# Substitutions in a minibinder against a DUF4878 domain-containing protein

Our target is a DUF4878 domain-containing protein from Alcaligenaceae, possibly just one domain of it. The site is a largely helical stretch, with nonpolar side chains among charged ones, bordered by loops.

The target sequence: MSFGFFLTACGGSSKPYEKTAIEFIEAMYNGQGDKVQKMIYIPAEELKEPGIEEMVKGKMAAAAHDAKKQADQYGGLKNVTVLESSHDESGKRADVRLALAFKNGPEGSREERVDLIKDGSTWKVNLD

Our starting minibinder, 94 residues long: MDKKKLAKLLVKINKRLMENPDEFENPELQEEIDEFFEALEETIERLKKEGRKFSRMFVKFMKLYIDDIIEIVGKDDKRFIEADKLLDKILKEL

Predicted complex (target, then binder):
């Protein structure tokens, strides 16, 4: 049983884009705006636009601050669980649906959806 | 330069209003709001003269900030409503 259970766990091992989505939501609901903004995909051509990084940074800081306030109403984020995920045919785009549990909140009251794009060897959150 | 100024003003205006909506009555913030709209008009005119466009992501983020501001201050301030409509028009053409 343990050996077969390990094989099932290995066969269901976390996909990199699922790990990124969980990390993103955890950072968001823990108010870690600096971490969140670094996880956002910005195309190379957009990085050349003056002000883009500043707007992304400011928006993610605001979003993380609000998400943390919401989580704190229920004693803070407890855990994040993947409900389902998929990737496109190229393997460069992914979509993850997550369930959030809060320490003092109703079970399954919050779901999030994270769209991701592979930037080189790293998965980033796609807001477009 | 103009796009960076737009971004800085919009980020600052949004942050101050999110932290305290009553800042909308602050004359200093109203001056920064006026400066934002002046800079927006100037940037649009300069880009048209130069045959250049905003990036799609830049417009989308400006709309996100403006939508949040409208949520805070309400729909009575026509400056933000008109800017939202203008940015919609620009985005559809990109």

The binder meets the site mainly through helices 1 and 4. Every structure and binding effect here is computed rather than measured. We compare each candidate with the working design, the best so far, and carry a substitution forward only if it improves the prediction.

## A to N at position 7

We begin in helix 1, where A7 rests against the target's G51 and M55. With asparagine here, the binder's predicted hold loosens greatly. The binder sits differently, with N7 only grazing the target's D128. A larger, polar group probably fits this close, nonpolar contact poorly.

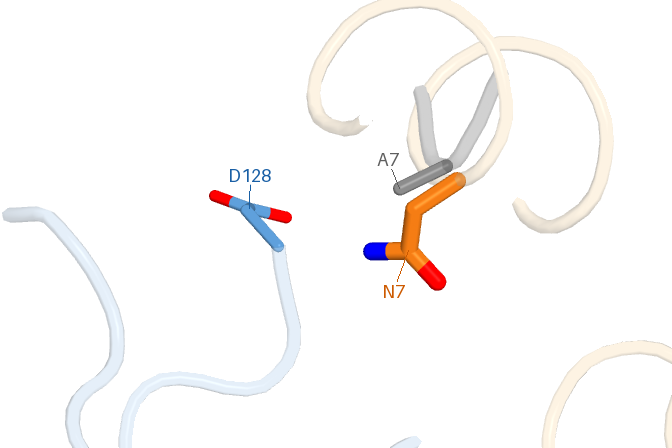
A to N at position 7 near D128, with the old binder overlaid on the new pose: old side chain gray, new one orange, target residues blue. In every panel, a dashed line is a polar contact in that particular model; some don't hold up in repeat predictions, and the text doesn't count them.

## M to L at position 57

In helix 4, M57 lies against the target's I42, E46 and I52, and its backbone hydrogen-bonds to E46. The computed verdict on leucine is strongly destabilizing for binding. The I42 contact and that hydrogen bond disappear, although binder L64 gains a backbone bond to the target's K59. Branched leucine may lack methionine's flexible reach.

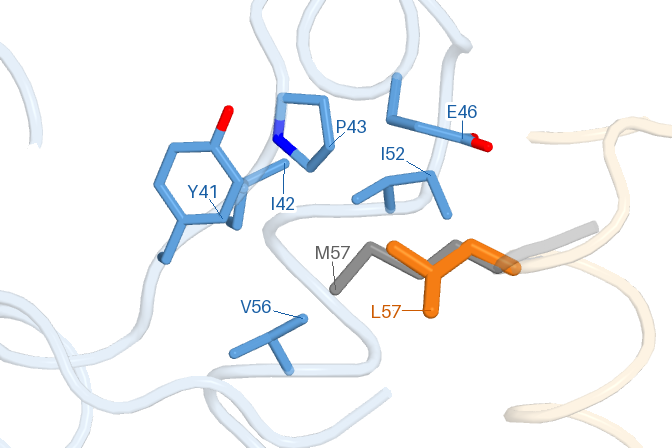
M to L at position 57, with the target's I42, E46 and I52.

## M to F at position 18

M18, in helix 1, touches the target's A62. With phenylalanine, the binder appears in the model to bind about as tightly. The ring meets the target's H65 and D66 instead, apparently an even trade, so we keep methionine.

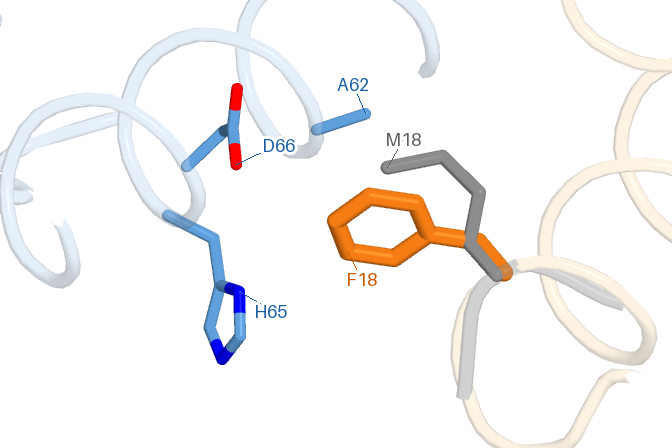
M to F at position 18, with the target's A62, H65 and D66.

## K to A at position 60

K60, in helix 4, forms a salt bridge with the target's D128. We shorten it to alanine, and the predicted grip is much weakened. No reliable pose emerges to inspect, but alanine has neither the charge nor the length for that bridge.

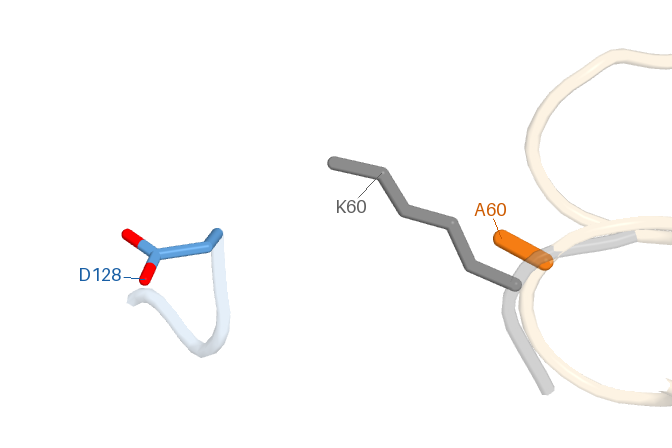
K to A at position 60, with the target's D128.

## M to N at position 18

Now asparagine replaces the methionine touching the target's A62. Compared with the working design, predicted affinity is essentially unchanged. N18 makes no lasting contact, which suggests that the A62 contact contributes little.

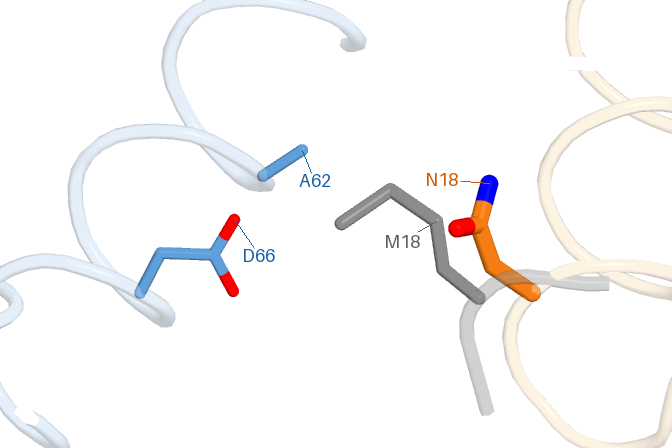
M to N at position 18, with the target's A62 and D66.

## Y to I at position 65

Y65, in helix 4, lies against the target's M55 and K59 and hydrogen-bonds to the backbone of both. With isoleucine, the modelled hold loosens sharply. The binder finds no dependable pose, perhaps because isoleucine offers neither the ring nor the hydroxyl.

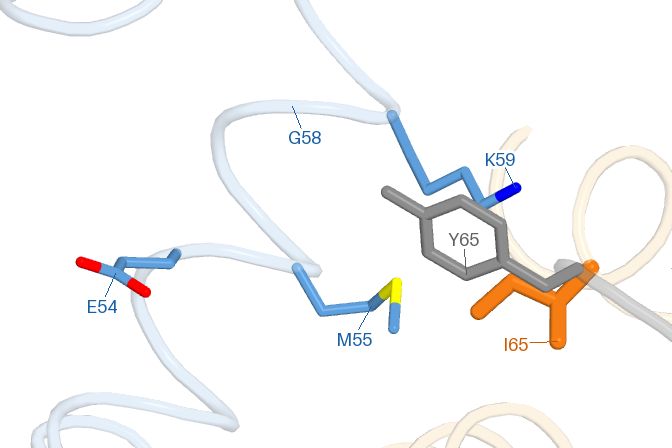
Y to I at position 65, with the target's M55, G58 and K59.

## Y to W at position 65

What if that tyrosine becomes tryptophan? The prediction is strongly destabilizing for binding. W65 keeps the packing and the bond to the target's M55 and adds G58, while binder M62 reaches M55. However, the bond to the target's K59 backbone is gone, so tyrosine's particular shape and hydroxyl placement seem to matter.

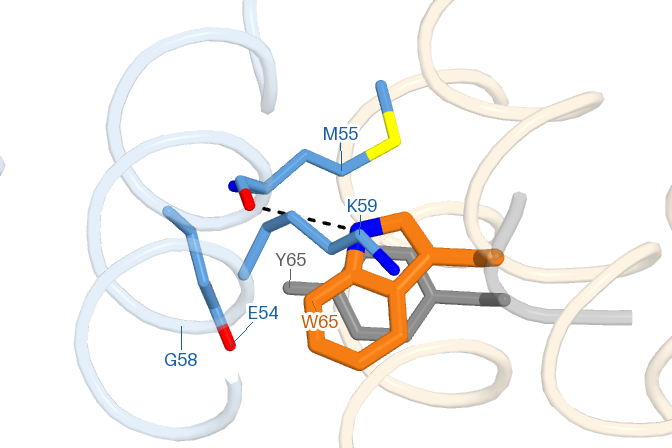
Y to W at position 65, with the target's M55, G58 and K59.

## A to F at position 7

Phenylalanine now replaces the alanine facing the target's G51 and M55. The binder is predicted to bind far less tightly. No pose can be trusted, but taken with asparagine, this suggests there is room only for something small.

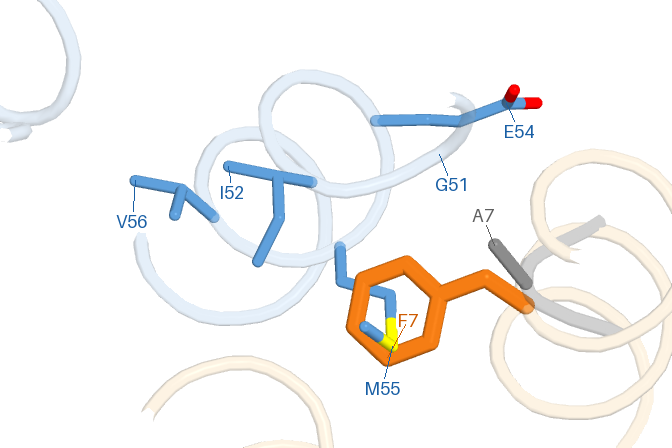
A to F at position 7, overlaid on the earlier design's pose, with the target's G51 and M55.

## F to V at position 58

F58, in helix 4, covers the target's G51, I52 and M55. We substitute valine, and the computed grip stays about as it was. V58 gives up G51 but keeps the two hydrophobic partners, which may be enough. Phenylalanine stays.

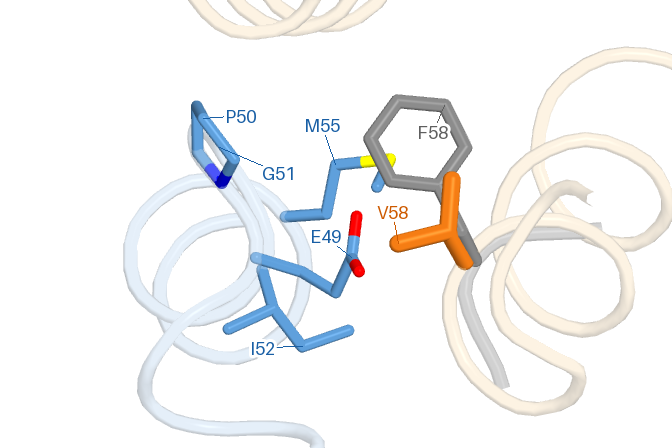
F to V at position 58, with the target's G51, I52 and M55.

## K to N at position 4

K4, in helix 1, only brushes the target's P50, G51 and E54. Against the working design, the asparagine candidate shows a large predicted loss of affinity. N4 meets the target's E49, and binder L64 meets the target's K59. These contacts do not explain the loss.

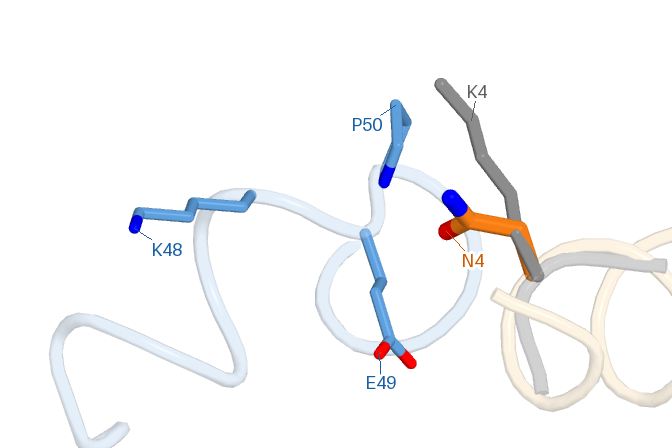
K to N at position 4, with the old binder overlaid on the new pose, near the target's K48, E49 and P50.

## K to P at position 4

With proline replacing the same lightly engaged lysine, the predicted hold loosens. The pose shifts, and P4 just skims the target's D128. Binder L64 gains the target's K59, but binder K8, M18 and M57 lose E54, A62 and I42, respectively. Both substitutions here remove a positive charge near acidic residues and favor helix less, either of which might matter.

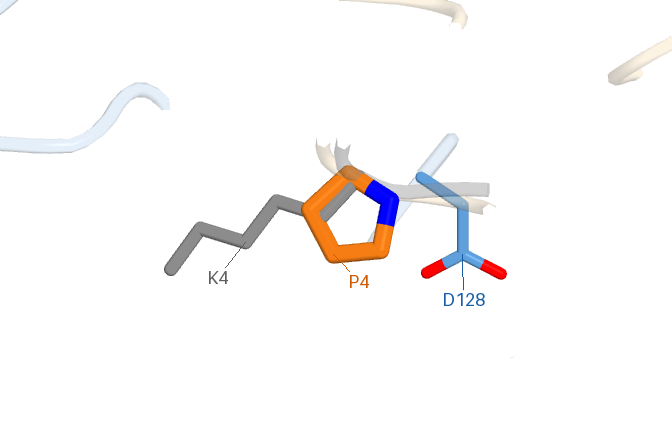
K to P at position 4, with the old binder overlaid on the new pose, near the target's D128.

## R to L at position 56

R56, in helix 4, makes glancing contact with the target's E46 and D128. Leucine is computed to be destabilizing for binding. It only brushes E46, and binder M57 loses its backbone bond to that residue. Arginine's charge may help settle the helix between the two acids.

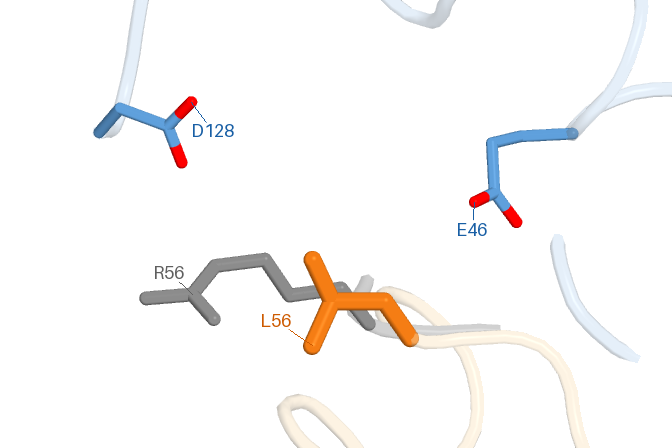
R to L at position 56, with the target's E46 and D128.

## K to Y at position 3

K3, in helix 1, makes a salt bridge with the target's E49. With tyrosine, the modelled binder appears to bind much less tightly. Y3 still touches E49 and forms a backbone-to-backbone bond with the target's P50, while binder M62 reaches the target's M55. Those gains apparently cannot offset losing both the bridge and binder M57's bond to E46.

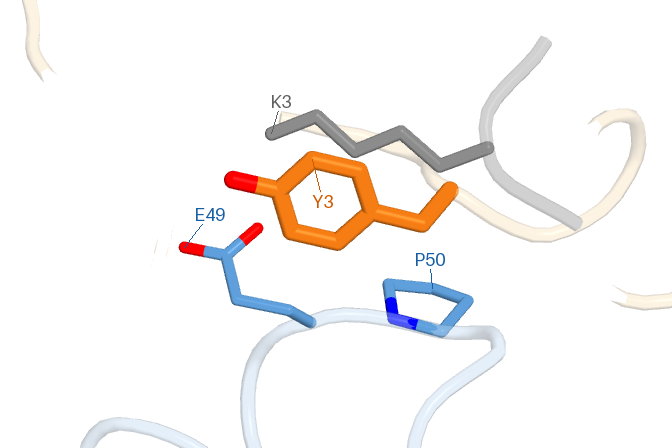
K to Y at position 3, with the target's E49 and P50.

## M to K at position 18

We put lysine in place of the methionine beside the target's A62. The predicted grip remains much the same. K18 forms a salt bridge with the target's D66, but exposed bridges often gain little, since water solvates both charges well.

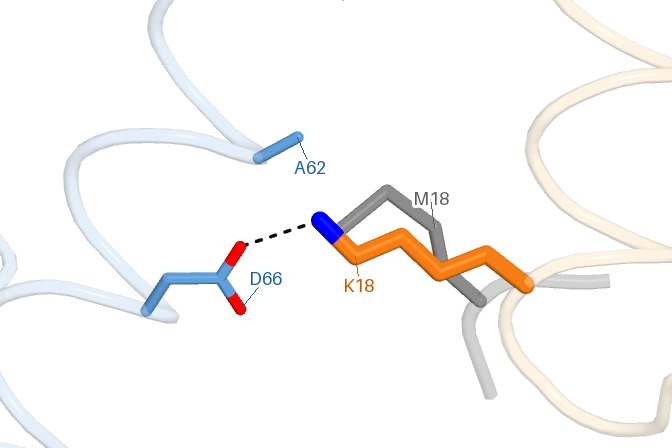
M to K at position 18, with the target's A62 and D66.

## M to A at position 18

Next, alanine replaces that methionine next to the target's A62. Relative to the working design, computed affinity shows no real change. A18 has no persistent partner, again suggesting that this side chain is dispensable. The working design is still our starting sequence.

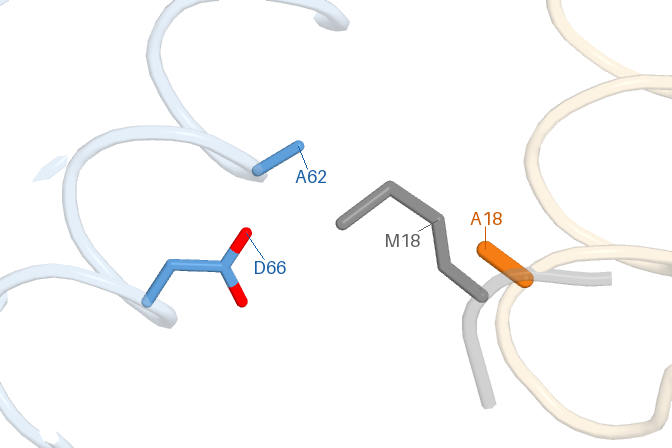
M to A at position 18, with the target's A62 and D66.

## V to F at position 11

V11, in helix 1, leans on the target's M55. With phenylalanine, the predicted hold tightens. The ring lies over the target's G58, where the absence of a side chain probably leaves room for it.

The neighbors adjust too: binder A7 trades the target's G51 for E54, and binder M62 and L64 pick up the target's M55 and K59. Binder Y65 loses its bond to the M55 backbone but keeps the one to K59. This candidate becomes the working design.

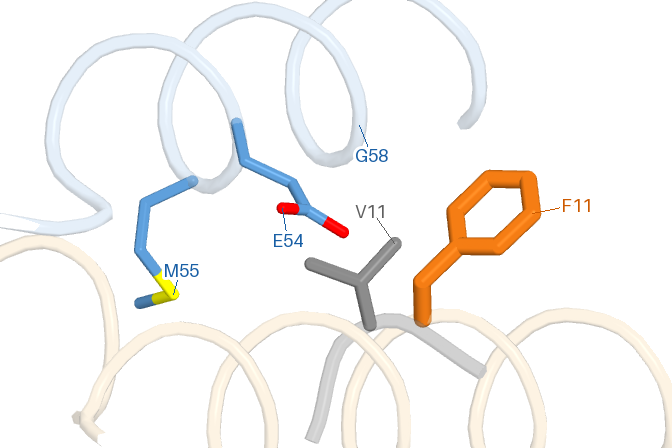
V to F at position 11, with the target's E54, M55 and G58.

## K to M at position 15

With F11 in place, we turn to K15, in helix 1, which has no stable contact with the target. The computed verdict on methionine is stabilizing for binding. M15 settles against the target's A62 and H65. Binder M18 gains a backbone bond to the target's K69, and binder E19 touches and hydrogen-bonds to H65. An uncharged, flexible side chain probably lets this part of the helix lie closer. We keep it.

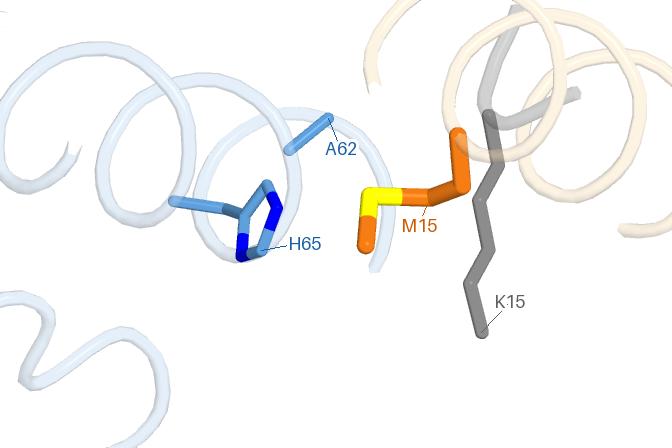
K to M at position 15, with the target's A62 and H65.

## The design with F11 and M15

The best design carries V to F at position 11 and K to M at position 15. Its modelled interface is confident, and it is predicted to bind far better than the start.

Its sequence: MDKKKLAKLLFKINMRLMENPDEFENPELQEEIDEFFEALEETIERLKKEGRKFSRMFVKFMKLYIDDIIEIVGKDDKRFIEADKLLDKILKEL

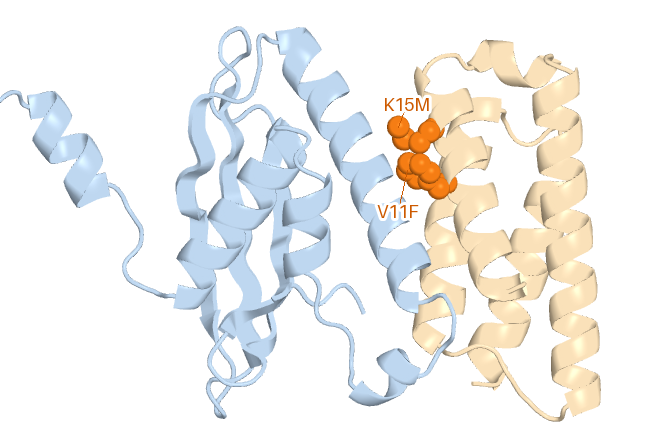
The whole final complex, target pale blue and binder pale orange, with the substituted side chains as orange spheres.

So what does this target want? The predictions favor nonpolar cover along its helical face: a small residue at binder position 7, an aromatic ring at 11 over G58, and methionine at 15 against A62 and H65. They also favor methionine at 57, reaching the target's I42, and tyrosine at 65, bonding to the target's K59 backbone.

Around that core, they favor positive charges, with binder K3 facing the target's E49 and binder R56 and K60 facing D128. Lysine is also preferred at 4, for less clear reasons. Binder F61 and D68 contact the target's K59 in both starting and final designs, but are untested.

On the starting design, position 18 tolerates varied chemistry and 58 accepts valine. The predictions argue against enlarging position 7, removing those positive charges, or assuming that a similar side chain will do at 57 or 65.